Scientist: How does an antibody grip a surface where carboxylates, which are costly to strip of water, sit among hydrophobic helix side chains? That is the problem on the bacterial phosphocarrier protein NPr.

Target: MSESVTRHFEIVNEKGLHARASAKFVEVVEAFDASAEVSRDGMSTGGDSIMGLLMLAAGKGSSIEVETSGPDAVALADALEKLVADRFGEDM

Starting Fv: VH: DVQLQESGPSLVKPSQTLSLTCSVTGDNSTGDRYSWIRKFPGNRLEYMGYVRDDGRQSYNPSLKSRISITRDTSKNQYYLDLNSVTTEDTATYYCANGYKGYWGQGTLVTVSA VL: DIVLTQSPATLSVTPGNSVSLSCRASQSTFLLVHWYQQKSHESPRLLIKYASTRLSGIPSRFRGRGRGTRFRLSINSVETEDFGMYFCQQLIFPPMTFGGGTKLEIK

Colleague: Every structure and outcome here is computed, with nothing measured in a lab. Numbering is sequential along each chain; antibody residues carry VH or VL, and the rest are NPr's.

Scientist: VH Asp32 sits near the like-charged Asp33. Rate VH Asp32Ser as positive, negative or null for predicted affinity.

Colleague: Null, most likely. Serine makes no lasting contact, and the repulsion apparently costs little. The starting design remains the template, our best so far.

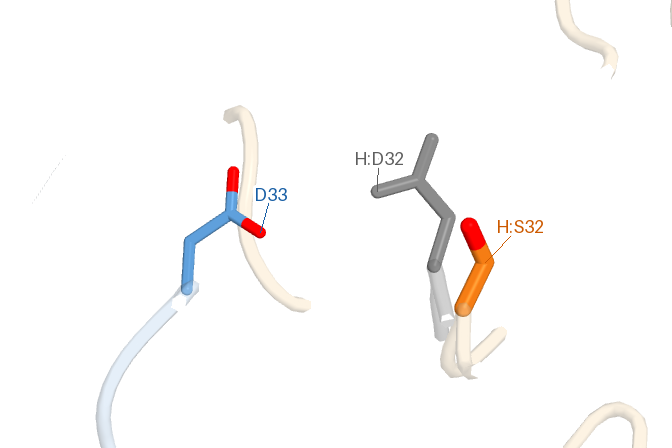
VH Asp32Ser beside Asp33, with the old side chain gray, the new orange and the target blue. Only one of the repeated predictions is pictured each time, with dashes for its possible hydrogen bonds; the text follows the consensus of the predictions, so the two can differ.

Scientist: VH Arg56 pairs with Glu30; VL Leu32 meets Ala31 and Phe32; VL Tyr50 contacts Phe32, Asp33, Asp72 and Ala75; VL Leu91 grazes Ala31. Can VH Arg56Asn with VL Leu32Arg, Tyr50His and Leu91Ile be regarded as beneficial?

Colleague: No, they are predicted to be strongly detrimental. No reliable pose emerges, perhaps because a salt bridge goes while charge enters a hydrophobic patch.

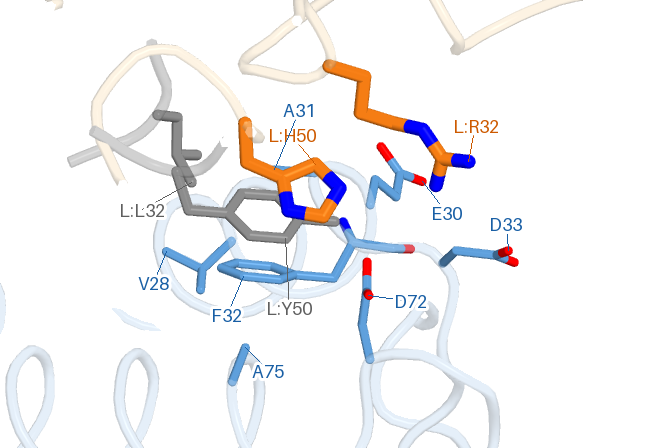
VL Tyr50His and Leu32Arg near Ala31, Phe32 and Asp72.

Scientist: VL Met96 has no stable contact. What's the likely effect of VL Met96Arg?

Colleague: Likely a gain in predicted binding, so it enters the template. Arginine hydrogen-bonds to Glu30's backbone, and VH Arg33 engages the backbone there as VH Tyr99 lets go. Long hydrogen-bond donors seem to suit these carbonyls.

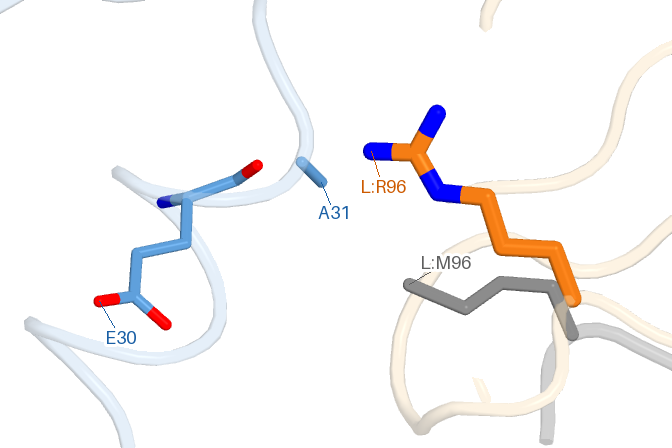
VL Met96Arg near Glu30 and Ala31.

Scientist: VH Tyr50 brushes Glu30; VL Phe30 lies against Val28, Ala79, Lys82 and Leu83; VL Leu32 meets Val28, Ala31 and Phe32; VL Tyr50 hydrogen-bonds to Asp72. Rate VH Tyr50Val with VL Phe30Lys, Leu32Tyr and Tyr50Phe.

Colleague: Strongly negative in the prediction, with no dependable pose. Lysine on a hydrophobic patch beside Lys82 is one suspect among several.

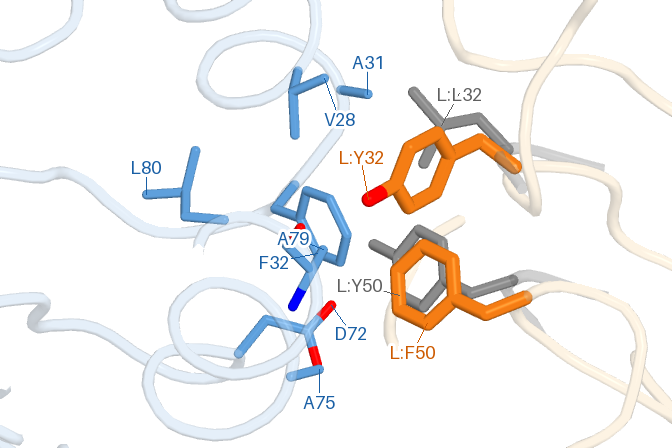
VL Leu32Tyr and Tyr50Phe, overlaid on the earlier pose, near Val28, Phe32 and Asp72.

Scientist: VH Thr30 is free, VH Asp32 grazes Pro71, and VL Ile92 and Phe93 rest against Glu27. Would VH Thr30Ile and Asp32Lys with VL Ile92Leu and Phe93Val help?

Colleague: Yes, they are predicted to help, and all are kept. VH Ile30 brushes Pro71, VL Leu92 retains Glu27, and VL Arg96 bonds to Ala31's backbone. Neither the lysine nor the valine holds a contact. Added positive charge may suit this acidic surface, but no change earns individual credit.

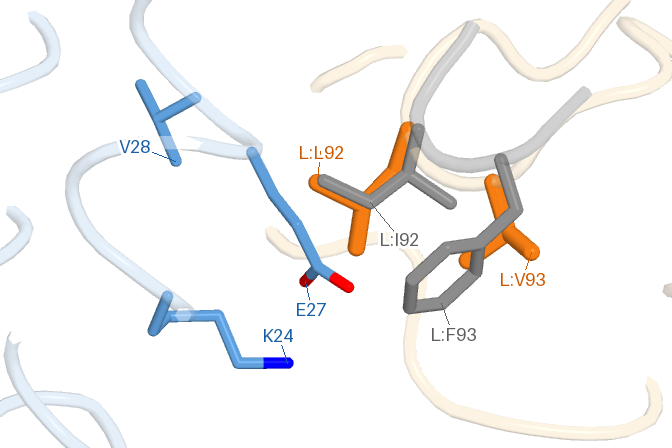
VL Ile92Leu and Phe93Val near Lys24, Glu27 and Val28.

Scientist: VH Tyr99 touches Pro71 and bonds through its backbone to Asp33; VH Lys100 now holds nothing. What should VH Tyr99Asn with Lys100Ser do?

Colleague: Improve predicted binding, and both join the template. Asparagine hydrogen-bonds to Ala31's backbone, while serine stays free. VL Leu32 gains Ala31 and VL Tyr50 bonds to Asp33's backbone, so smaller residues may allow closer seating.

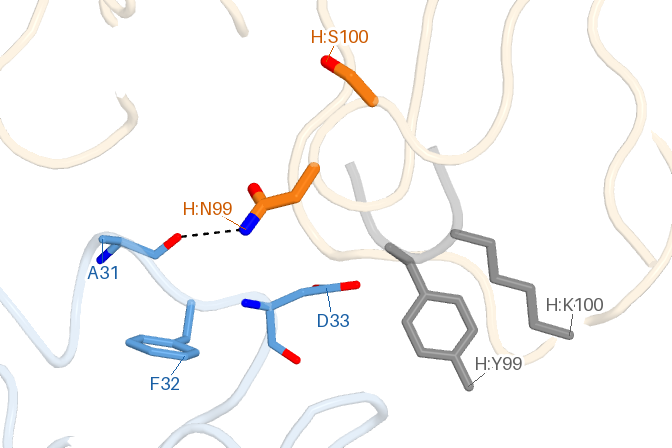
VH Tyr99Asn and Lys100Ser near Ala31, Phe32 and Asp33.

Scientist: VH Tyr34 has no steady partner on NPr. Rate VH Tyr34Ser.

Colleague: Null, by the prediction, so the template stands. Serine finds no partner either, and losing VH Lys32's backbone bond to Asp33 seems tolerable.

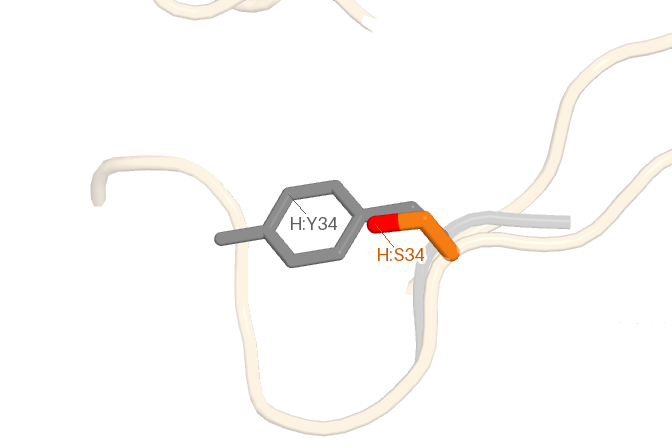
VH Tyr34Ser, with no target residue close enough to draw.

Scientist: VH Gly98 just reaches Asp33. Can VH Gly98Asn be considered beneficial?

Colleague: No, it is predicted to be detrimental. Asparagine makes no lasting contact. VH Asn99 gains Asp33, but VH Lys32 and VL Tyr50 lose their bonds there, and VL Leu32 leaves Ala31. The loop may need glycine's compactness or flexibility.

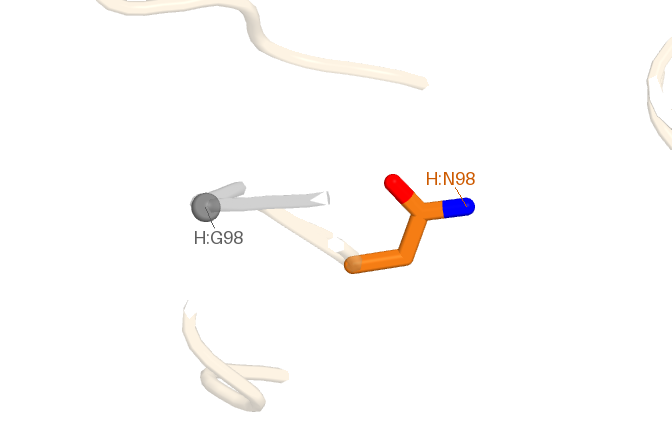
VH Gly98Asn, with no target residue in range.

Scientist: VH Gly31 skims Asp33, and VL Leu31 rests against Ala79. What's the likely effect of VH Gly31Arg with VL Leu31Ile?

Colleague: A predicted gain, giving a new template. The pose shifts: arginine lies along Glu30, pairs with Asp48 and hydrogen-bonds to the Val29 and Ala34 backbones. VH Arg52 replaces VH Arg56 in pairing with Asp48, and VH Ile30 settles against Pro71. VL Ile31 only brushes Ala79, so arginine plausibly contributes more, though it isn't tested alone.

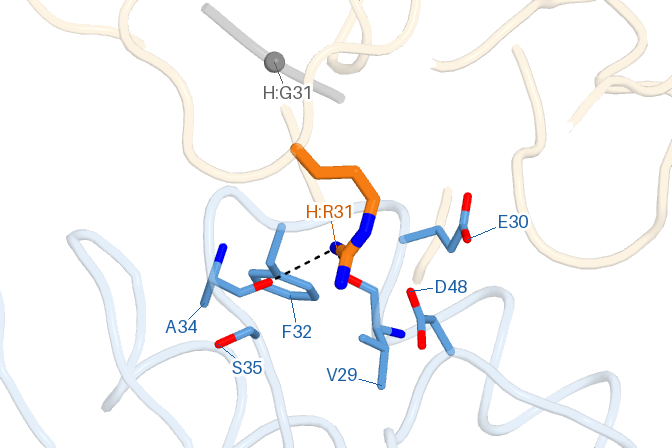
VH Gly31Arg near Val29, Glu30, Ala34 and Asp48.

Scientist: VH Ser29 grazes Asp33, VH Arg52 bridges Glu30 and Asp48, VL Phe30 covers its hydrophobic patch, and VL Leu92 now meets Lys24. Rate VH Ser29Gly and Arg52Thr with VL Phe30Tyr and Leu92Ile.

Colleague: Strongly negative for predicted affinity. Tyrosine adds hydrogen bonds to the Ala79 and Leu83 backbones, but glycine and threonine hold nothing, and isoleucine only skims Glu27 and Val28. The lost salt bridges may outweigh the additions.

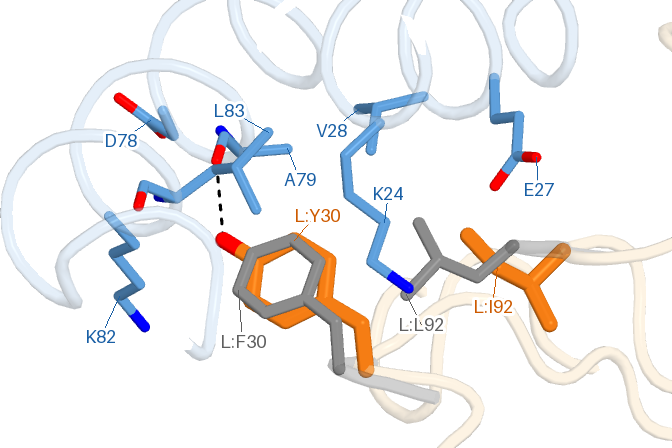
VL Phe30Tyr and Leu92Ile near Lys24, Val28, Ala79 and Leu83.

Scientist: VH Arg56 pairs with Glu30 and bonds to Asp48's backbone. Is VH Arg56Val beneficial?

Colleague: No, predicted binding weakens. Valine reaches neither partner, and new salt bridges from VH Arg33 and VL Arg96 to Glu27 don't compensate. Length and charge probably both matter.

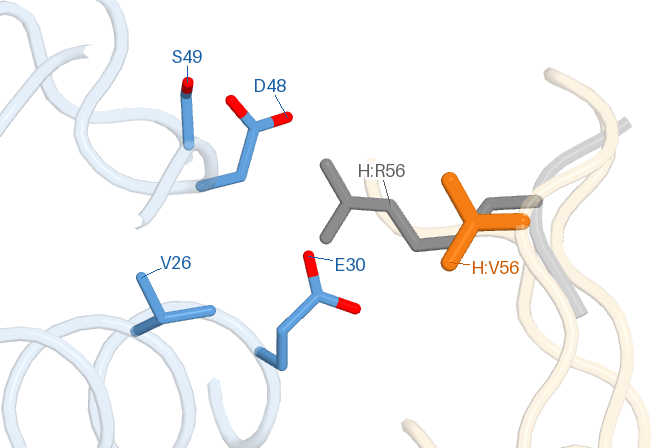
VH Arg56Val near Glu30 and Asp48.

Scientist: VL Arg96 now only brushes Glu27, Glu30 and Ala31. What's the likely effect of VL Arg96Thr with VH Arg56Gln, at that same Glu30-pairing position?

Colleague: A large predicted loss. Neither replacement holds NPr, and VH Ile30 leaves Pro71. Even a lightly touching arginine may help through its charge, though this pair can't establish that.

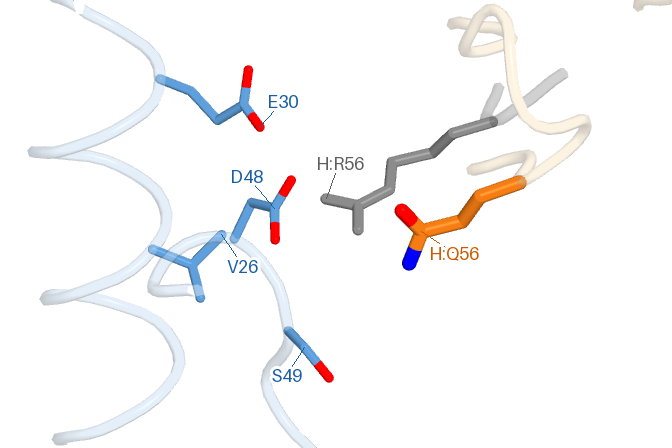
VH Arg56Gln near Glu30 and Asp48.

Scientist: VH Tyr50 grazes Glu30; VL Tyr50 lies against Ala31 and Phe32, bonding to Ala31's backbone. Rate VH Tyr50Asn with VL Tyr50Asp.

Colleague: Negative, the prediction says. Asparagine is disengaged, aspartate keeps only Phe32, and VH Arg56 trades Glu30 for Asp48. A carboxylate probably substitutes poorly for a ring on this acidic face.

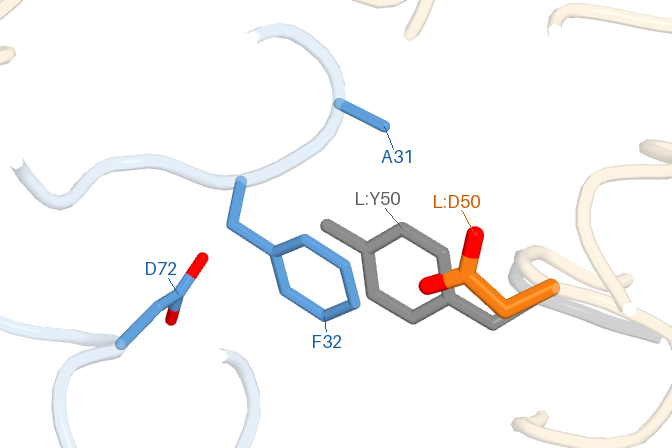
VL Tyr50Asp near Ala31, Phe32 and Asp72.

Scientist: VH Ile30 nestles against Asp33, Gly70 and Pro71, and VL Arg96 has those light contacts. Would VH Ile30Thr with VL Arg96Tyr improve engagement?

Colleague: No, predicted binding falls sharply. Neither new residue holds on, and the pose shifts: VH Arg31 swaps Asp48 for Asp33, and VH Arg33 loses its Glu30 salt bridge. The original pair may help position those arginines.

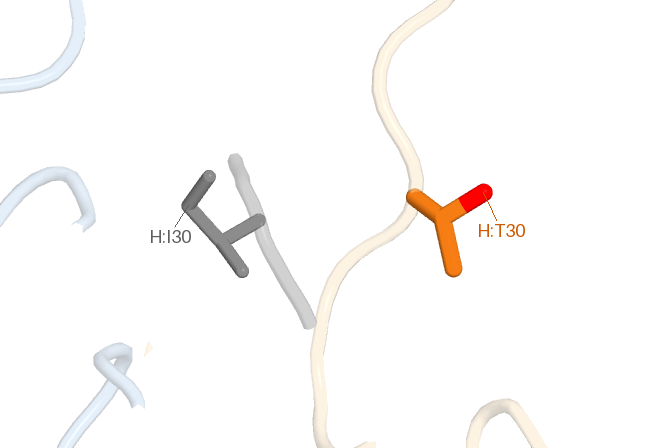
VH Ile30Thr, with no target residue close enough to show.

Scientist: VH Ser29 skims Asp33, VH Tyr34 is free, and VH Arg31 and Arg56 both engage Glu30 and Asp48. What about VH Ser29Ile, Arg31Gly, Tyr34Ser and Arg56Lys?

Colleague: Likely a loss in predicted binding. Lysine preserves the Glu30 salt bridge, but isoleucine and serine hold nothing, glycine merely grazes Asp33 and Pro71, and the pose moves. Losing VH Arg31's network is a plausible cause.

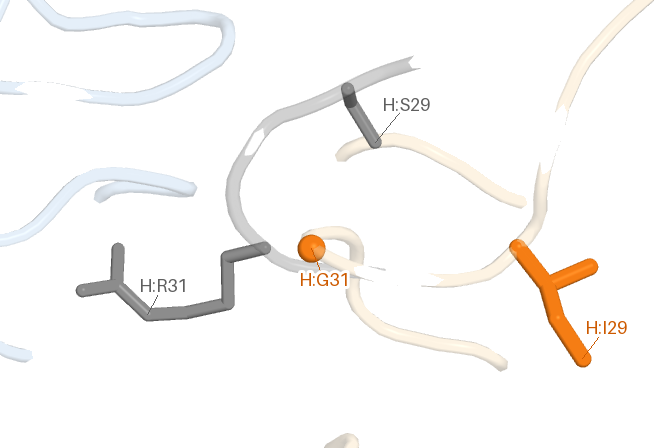
VH Arg31Gly and Ser29Ile, with no target residue in range.

Scientist: VL Leu32 sits against Val28 and Ala31, and VL Leu92 against Lys24. Rate VL Leu32Tyr with Leu92Phe.

Colleague: Strongly negative in the prediction, which finds no trustworthy pose. The rings may be too bulky against this helix.

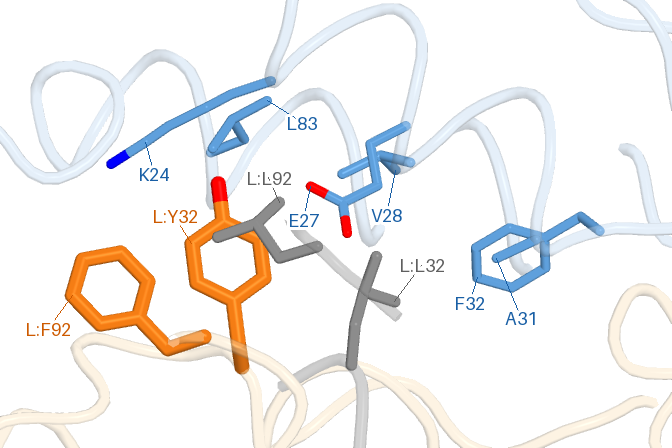
VL Leu32Tyr and Leu92Phe near Lys24, Val28 and Ala31.

Scientist: VH Asn99 and VL Leu91 brush Ala31, VL Pro94 meets Glu27, and VL Leu32 covers Val28 and Ala31. Can VH Asn99Ala with VL Leu32Glu, Leu91Thr and Pro94Phe be regarded as beneficial?

Colleague: No, they are predicted to be strongly detrimental, leaving no convincing pose. Burying glutamate could be costly. Every candidate replacing VL Leu32 loses its pose, though always alongside other changes.

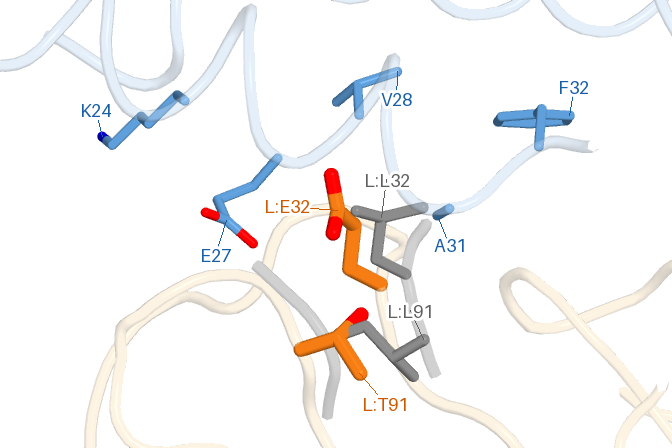
VL Leu32Glu and Leu91Thr, overlaid on the earlier pose, near Glu27, Val28 and Ala31.

Scientist: Which design comes out best?

Colleague: The template carrying VH Thr30Ile, Gly31Arg, Asp32Lys, Tyr99Asn and Lys100Ser, with VL Leu31Ile, Ile92Leu, Phe93Val and Met96Arg. It is predicted to bind far better than the start, with a confidently modelled interface.

Final Fv: VH: DVQLQESGPSLVKPSQTLSLTCSVTGDNSIRKRYSWIRKFPGNRLEYMGYVRDDGRQSYNPSLKSRISITRDTSKNQYYLDLNSVTTEDTATYYCANGNSGYWGQGTLVTVSA VL: DIVLTQSPATLSVTPGNSVSLSCRASQSTFILVHWYQQKSHESPRLLIKYASTRLSGIPSRFRGRGRGTRFRLSINSVETEDFGMYFCQQLLVPPRTFGGGTKLEIK

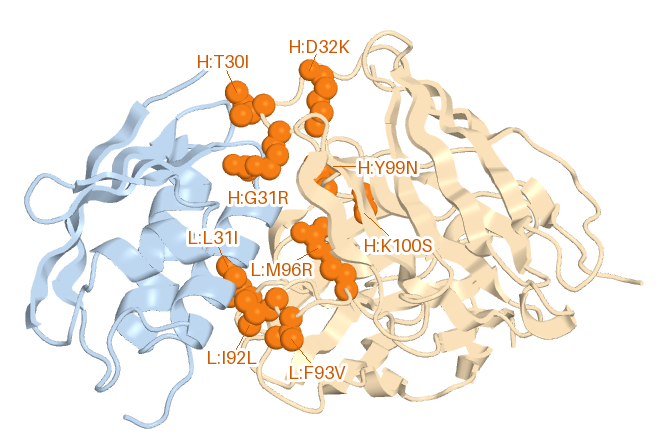
The final complex, with NPr pale blue, the Fv pale orange and changed side chains as orange spheres.

Scientist: So what does NPr want from a binder?

Colleague: The predictions favor arginines at VH 31, 33, 52 and 56 around Glu30 and Asp48, supplying charge, reach and hydrogen bonds, with another nearby at VL 96. Beside them, they favor fitted nonpolar contacts: VH Ile30 at Gly70 and Pro71, VL Phe30 over Val28, Ala79, Lys82 and Leu83, and VL Leu32 at Val28 and Ala31. VL Tyr50 offers a ring for Phe32 and a hydrogen bond to Ala31's backbone, while VL Leu92 and Pro94 meet Lys24 and Glu27.

Keep glycine at VH 98, and avoid stripping out the arginines or putting charge or extra bulk at VL 32. Most of this advice rests on grouped changes; single changes most directly support VH Arg56, VH Gly98 and VL Arg96.